Engineer: The target is a tetratricopeptide repeat protein from Chloroflexota, or possibly one domain of it: MYDSNLTHEEREKFIRLCQAAQASVRAGNLTEARLYYRVAVQLHPYSSSVWLALAKIASTVADQQVALENVLSINPRHPEARQLLADLMTSGGSSPA

The starting binder is a nanobody: QVQLVESGGGLVQPGGSLRLSCAASRSISILRIMGWYRQAPGKERESVASHDGFLSTKYADSVKGRFTISRDNAKNTVYLQMNSLKPEDTAVYYCTTENPVRRERSWGQGTQVTVSS

Here is the predicted structure of the unmutated complex.
Amino acid sequence: MYDSNLTHEEREKFIRLCQAAQASVRAGNLTEARLYYRVAVQLHPYSSSVWLALAKIASTVADQQVALENVLSINPRHPEARQLLADLMTSGGSSPA
Amino acid sequence: QVQLVESGGGLVQPGGSLRLSCAASRSISILRIMGWYRQAPGKERESVASHDGFLSTKYADSVKGRFTISRDNAKNTVYLQMNSLKPEDTAVYYCTTENPVRRERSWGQGTQVTVSS
Repeated sequence: MYDSNLTHEEREKFIRLCQAAQASVRAGNLTEARLYYRVAVQLHPYSSSVWLALAKIASTVADQQVALENVLSINPRHPEARQLLADLMTSGGSSPA
Repeated sequence: QVQLVESGGGLVQPGGSLRLSCAASRSISILRIMGWYRQAPGKERESVASHDGFLSTKYADSVKGRFTISRDNAKNTVYLQMNSLKPEDTAVYYCTTENPVRRERSWGQGTQVTVSS
């Protein structure tokens, strides 16, 4: 259990980072959005919603796969992450070569 | 499955410097943590430095100010610059990669660093 001790200030920073990331996505600034979400998961690594957001804007298949696997490690029954990972695997995604 | 290969170890005098390299056999996601551990004879393996692929680096207190981890994602390589080396830095140094949620680690084979006059 890695995230049970967030301070009020850390939680407020986490919320602001997620809001900034969402605004960056809406503006089409995906590089900036990824930066904000990366800082957010540094503060709160057990947020399945932030890992899912990272998966949806990932710039590489490797990053998308890691992010989806992290969602499922936190919430094994997450329906959207399960579907996205299945789609990634069937479209010729992540097999080691 | 990724394989990690360390290089750059050797014998050096106290006060000297070494740069360790760790090459990965395939691309490592920027969402993974890369790190260096070390193990001296008769001691437990201990964390030396870690890099989360973006913003955060962390160091053991015993190496702060002397060691620097850096990461080149384009080359699938992580480095450990070791300056002002002391005899107590003598150890086998291991490169690692770690999933930040599961905390499962993969390890390299290690490279020997010996600091001796």

Numbering is sequential along each chain, with no antibody scheme. How does the binder sit?

Analyst: Mostly against the target's helices. In CDR1, S29 and the backbone of I30 hydrogen-bond to target D63, while L31 rests against R38, W51, D63 and V66. In CDR2, F54 lies on target L35 and R38. CDR3 meets target Y46, W51, N70, S73 and I74. All structures and binding changes here are computed predictions, not observations.

Engineer: Binder N99 hydrogen-bonds to target N70. Does the N99R variant still hold onto the target as well as before?

Analyst: No, it is predicted to hold on less well, and no reliable pose emerges. Arginine may be too long to reproduce that bond. The starting design remains the baseline.

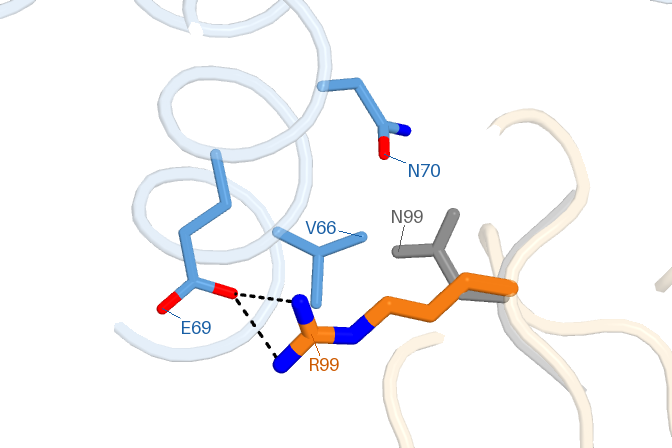
N99R near target V66, E69 and N70, with the old side chain gray, the new one orange and target residues blue. In every panel, a dashed line is a polar contact in that particular model; the text counts only contacts that most of the models share.

Engineer: Binder I30 bonds to target D63 through its backbone. Does I30D improve binding over the baseline?

Analyst: Yes, predicted binding improves greatly. The backbone now bonds to target R38 as well as D63, though binder S29 stops packing against D63. Aspartate may suit the positive R38 enough to outweigh its proximity to the negative D63. I30D joins the baseline.

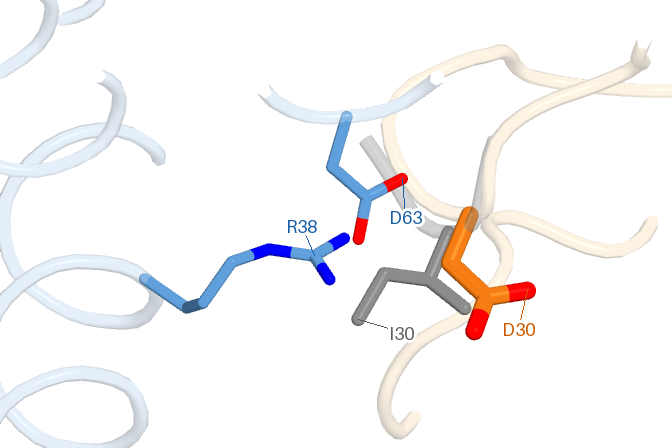
I30D with target R38 and D63.

Engineer: Binder R32, in CDR1, only grazes target V66. Does R32E lose affinity?

Analyst: Yes, predicted affinity falls sharply, and the pose is uncertain. That faint contact doesn't explain it, though reversing the charge near an acidic stretch of the target could contribute.

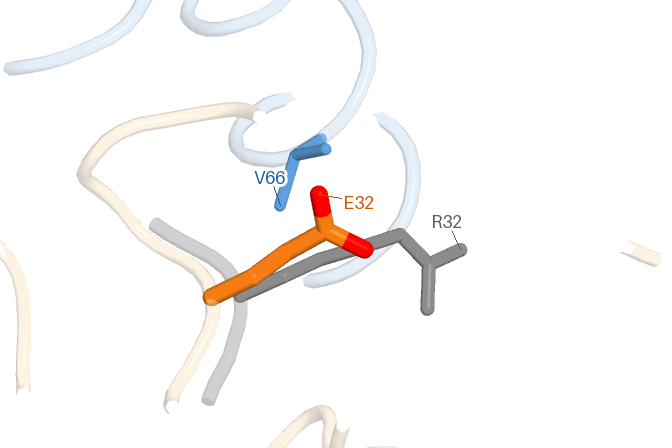
R32E beside target V66.

Engineer: Binder R103, in CDR3, has no consistent target contact. Does R103N push affinity up or down?

Analyst: Down, by a large predicted margin. Asparagine finds no steady partner either, and binder D30 and D52 lose their backbone hydrogen bonds to target R38. The effect seems indirect, perhaps through how the loops sit.

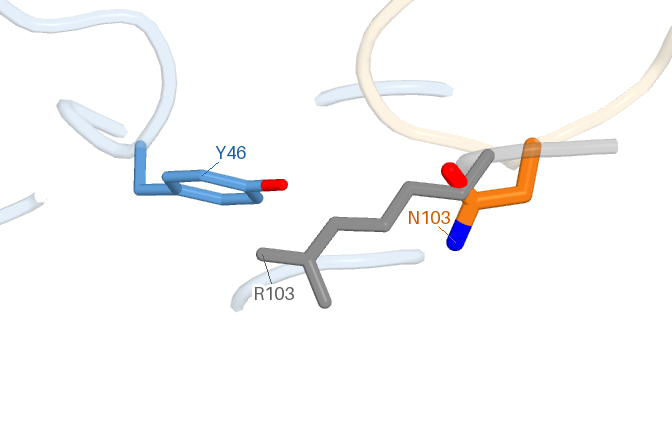
R103N with target Y46.

Engineer: Binder R102, also in CDR3, now brushes target E69, N70 and S73. Tell me whether R102E affects binding.

Analyst: It seems to: modelled binding weakens greatly, with no dependable pose. Glutamate would probably repel target E69.

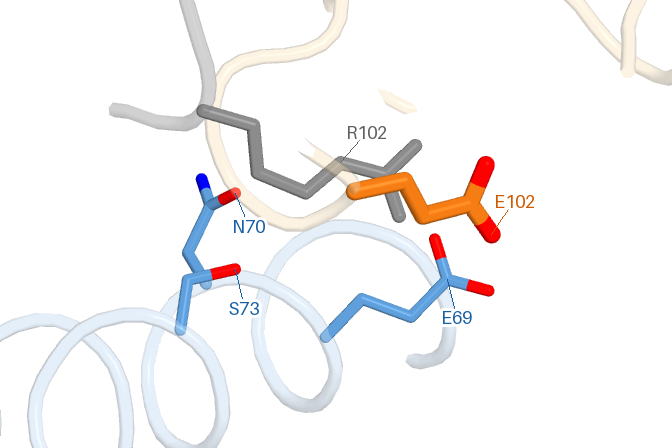
R102E laid onto the baseline pose, with target E69, N70 and S73.

Engineer: Binder G53, in CDR2, lightly touches target R38. Does G53R hold on as well as the baseline?

Analyst: No, its predicted hold is far weaker, and its placement is unclear. A long, positive side chain may crowd this spot and repel R38.

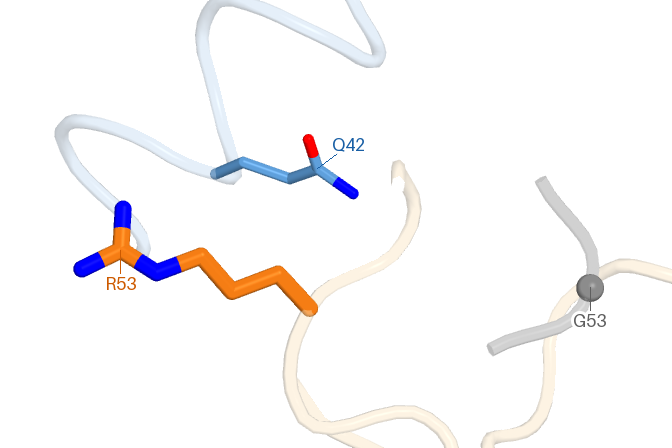
G53R laid onto the baseline pose, with target Q42.

Engineer: Binder S27, in CDR1, just reaches target A62. Does S27M improve binding?

Analyst: Yes, predicted binding improves. Methionine lies against target T60 and A62, its longer, nonpolar side chain plausibly covering surface that serine cannot. Binder R102 also gains packing against target E69. S27M is carried forward alongside I30D.

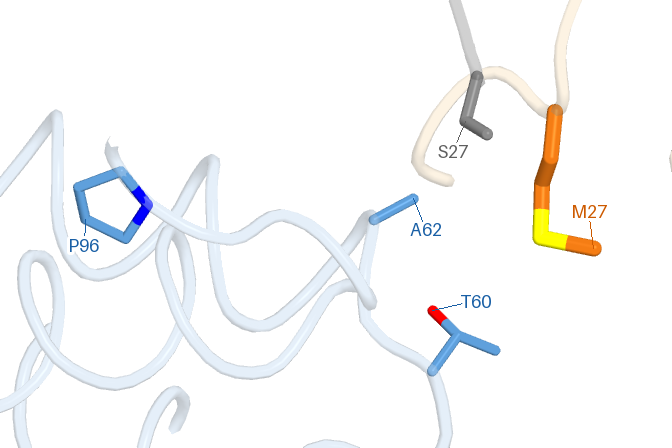
S27M with target T60, A62 and P96.

Engineer: Binder V101, in CDR3, nestles among target Y46, W51, N70 and I74. Does V101S lose affinity?

Analyst: Yes, a large loss is predicted, without a trustworthy pose. Small, polar serine is probably a poor match for that mostly hydrophobic patch.

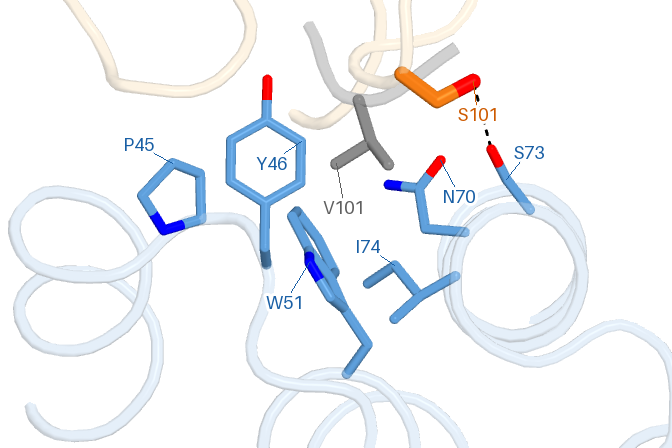
V101S with target P45, Y46, W51, N70, S73 and I74.

Engineer: Binder F54 lies along target L35, R38, V39 and Q42. Does F54W send affinity up or down?

Analyst: Steeply down, in the prediction, and the binder cannot be placed with confidence. Tryptophan is still aromatic, but its larger double ring may not fit this helix face.

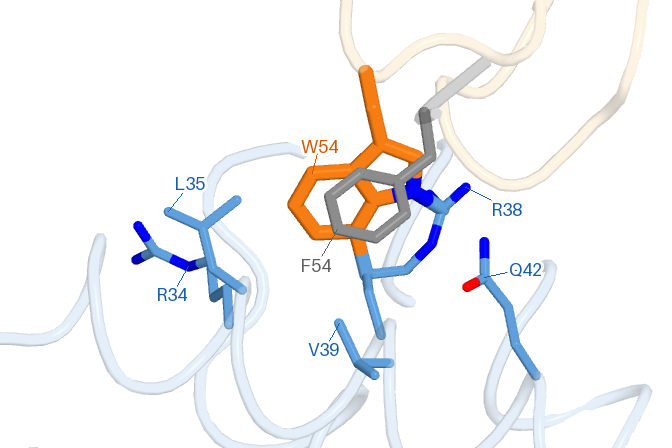
F54W with target R34, L35, R38, V39 and Q42.

Engineer: Binder R102 now rests against target E69 and S73, forming a salt bridge with E69. Tell me whether R102Y affects binding.

Analyst: It seems to: computed binding is much weaker, and the pose is unresolved. Tyrosine lacks the charge for that salt bridge, which is a likely cause.

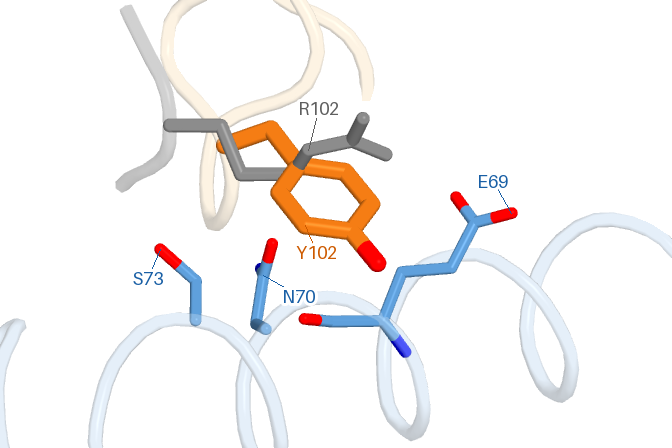
R102Y laid onto the baseline pose, with target E69, N70 and S73.

Engineer: Binder L31 sits among target R38, W51, D63, V66 and A67. Does L31F still hold on as well?

Analyst: Yes, and it is predicted to hold far better. Phenylalanine keeps those neighbours and also reaches target L54, although binder R32 loses its packing against V66. The larger ring probably fills this largely nonpolar hollow more completely. L31F enters the baseline with S27M and I30D.

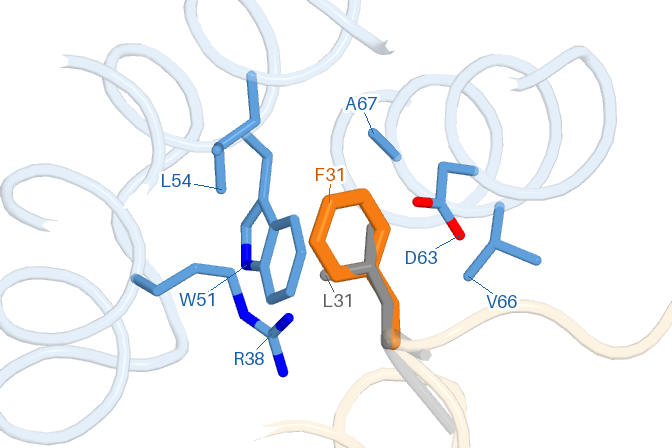
L31F with target R38, W51, L54, D63, V66 and A67.

Engineer: Binder D30 makes backbone hydrogen bonds to target R38 and D63, with its charge close to that of D63. Does D30Y improve binding?

Analyst: No, predicted binding declines severely, leaving no clear pose. Tyrosine removes the like-charge pairing, but its bulk, or the lost attraction to R38, may cost more.

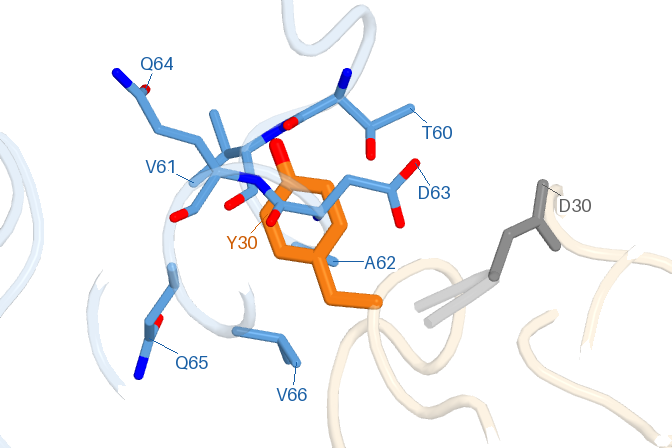
D30Y laid onto the baseline pose, with target T60 through V66.

Engineer: Binder G53 still only skims target R38. Does G53D lose affinity?

Analyst: Yes, this trial predicts a heavy loss. Aspartate merely grazes target Q42 and forms no pair with R38. Binder D52 loses its hydrogen bond to Q42, while binder F54 and R102 stop packing against target V39 and E69, respectively. Since both charges fare badly here, the trouble may be having a side chain at all.

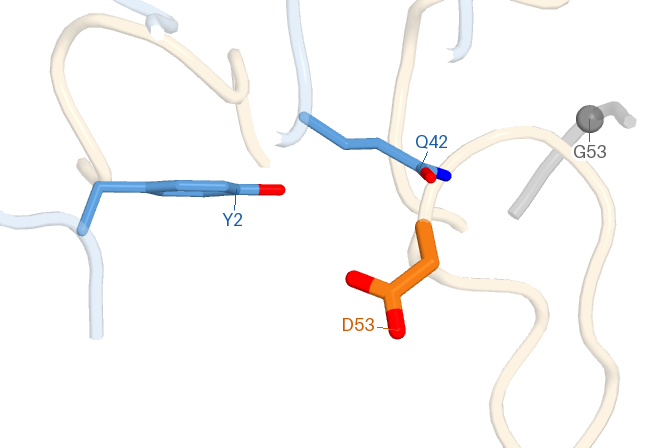
G53D with target Y2 and Q42, the earlier binder laid onto the new pose.

Engineer: Binder V101 now contacts target P45, Y46, W51, N70 and I74. Does V101M move affinity up or down?

Analyst: Down, according to the prediction. Methionine keeps all those contacts except W51. Being hydrophobic seems insufficient, and valine's compact, branched shape probably fits better against that ring.

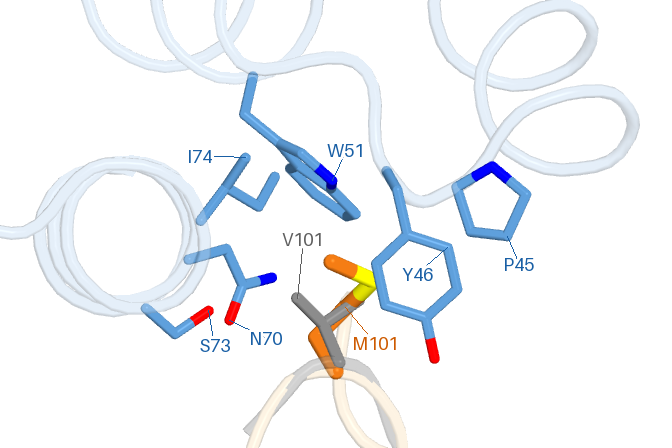
V101M with target P45, Y46, W51, N70, S73 and I74.

Engineer: Binder R102 leans on target E69 and makes a salt bridge to it. Tell me whether R102F affects binding.

Analyst: It seems to: predicted binding weakens markedly. Phenylalanine lies against target S73 instead, and the bridge is gone. Together with the glutamate and tyrosine trials, this suggests that the positive charge matters.

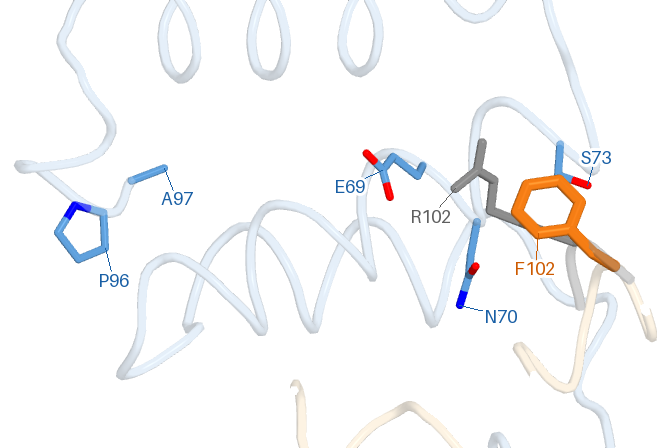
R102F with target E69, N70, S73, P96 and A97.

Engineer: Binder F54 covers target L35, R38, V39 and Q42. Does F54Q hold on as well as the baseline?

Analyst: No, it is expected to hold far less well. Glutamine only brushes R38, and new packing by binder L55 against that residue doesn't compensate. Given the tryptophan result, the site seems to want a nonpolar ring of phenylalanine's size.

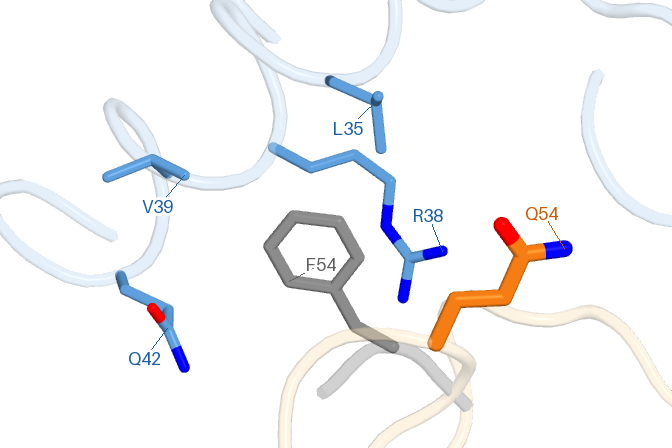
F54Q with target L35, R38, V39 and Q42.

Engineer: Binder V101 fits against target P45, Y46, W51, N70 and I74. Does V101G improve binding?

Analyst: No, modelled binding declines greatly. Glycine makes only glancing contact with those residues and S73. Binder R102 gains packing against target N70, and binder R103 a hydrogen bond to target Y46, but these apparently cannot make up for valine's missing side chain.

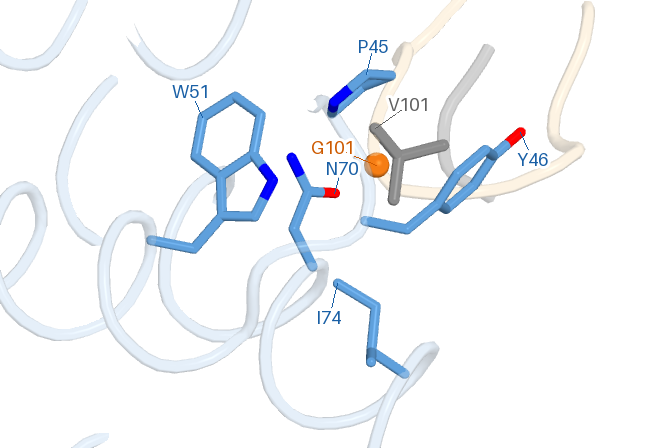
V101G with target P45, Y46, W51, N70 and I74.

Engineer: The backbone of binder D30 links to target R38 and D63. Does D30W lose affinity?

Analyst: Yes, predicted affinity drops a long way. The backbone bond to D63 survives, but the one to R38 goes, as does the packing of binder R102 against target E69. Isoleucine, tyrosine and tryptophan all trail aspartate, so a small, acidic residue may help position R38.

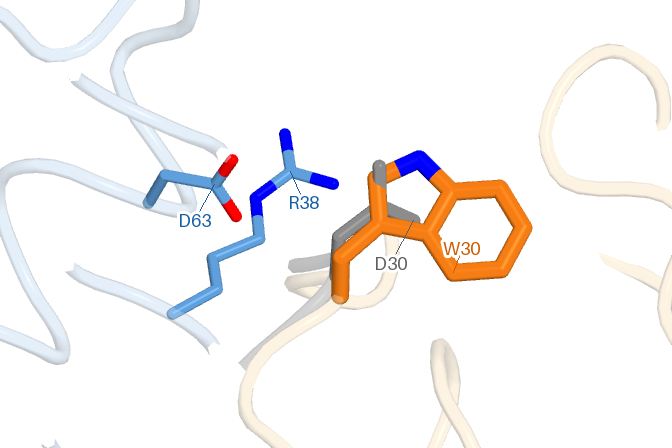
D30W with target R38 and D63.

Engineer: Binder G53 has only its faint contact with target R38. Does G53I push affinity up or down?

Analyst: Far down, as modelled, with no convincing pose. Positive, negative and nonpolar replacements all do much worse, suggesting that the loop needs glycine's small size or backbone freedom.

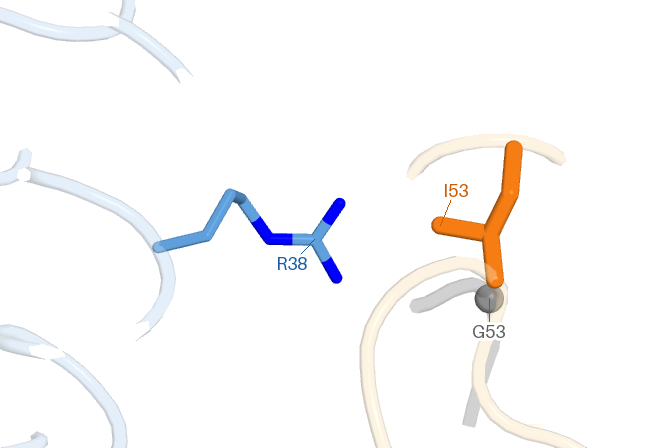
G53I laid onto the baseline pose, with target R38.

Engineer: Which design comes out best overall?

Analyst: S27M+I30D+L31F, with every retained replacement in CDR1. It is predicted to bind far better than the starting design, and its interface is modelled with confidence. Its sequence is: QVQLVESGGGLVQPGGSLRLSCAASRMISDFRIMGWYRQAPGKERESVASHDGFLSTKYADSVKGRFTISRDNAKNTVYLQMNSLKPEDTAVYYCTTENPVRRERSWGQGTQVTVSS

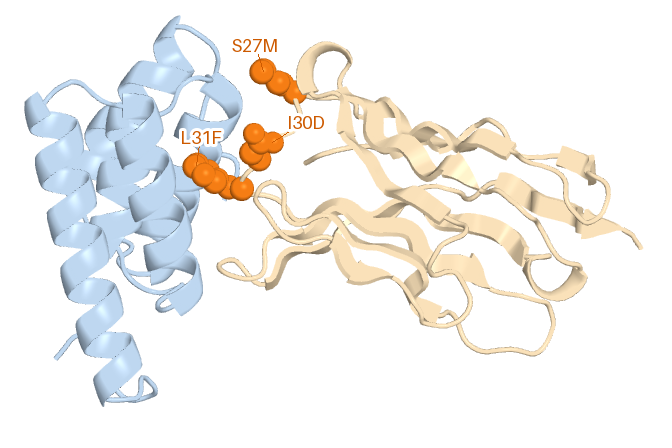
The whole final complex, with the target pale blue, the binder pale orange and the side chains of S27M+I30D+L31F as orange spheres.

Engineer: What does this target want from a binder?

Analyst: The predictions favor nonpolar side chains sized to their sites. Binder F31 reaches in among target W51, L54, V66 and A67, and binder M27 covers target T60 and A62. Binder F54 lies along the target helix from L35 to Q42, while the binder's compact V101 fits against target P45, Y46, W51 and I74.

Around that packing, they favor specific polar partners. Aspartate is preferred at binder position 30, where the backbone bonds to target R38 and D63. Binder S29, D52 and N99 hydrogen-bond to target D63, Q42 and N70, respectively, and binder R102 supplies a positive charge opposite target E69.

They argue against aromatic bulk at binder position 30, a side chain at 53, a larger or polar residue at 54, arginine at 99, a smaller or longer residue at 101, and losing the charge at 102. They also favor keeping binder R32 and R103: a residue with little direct contact is not necessarily free to change.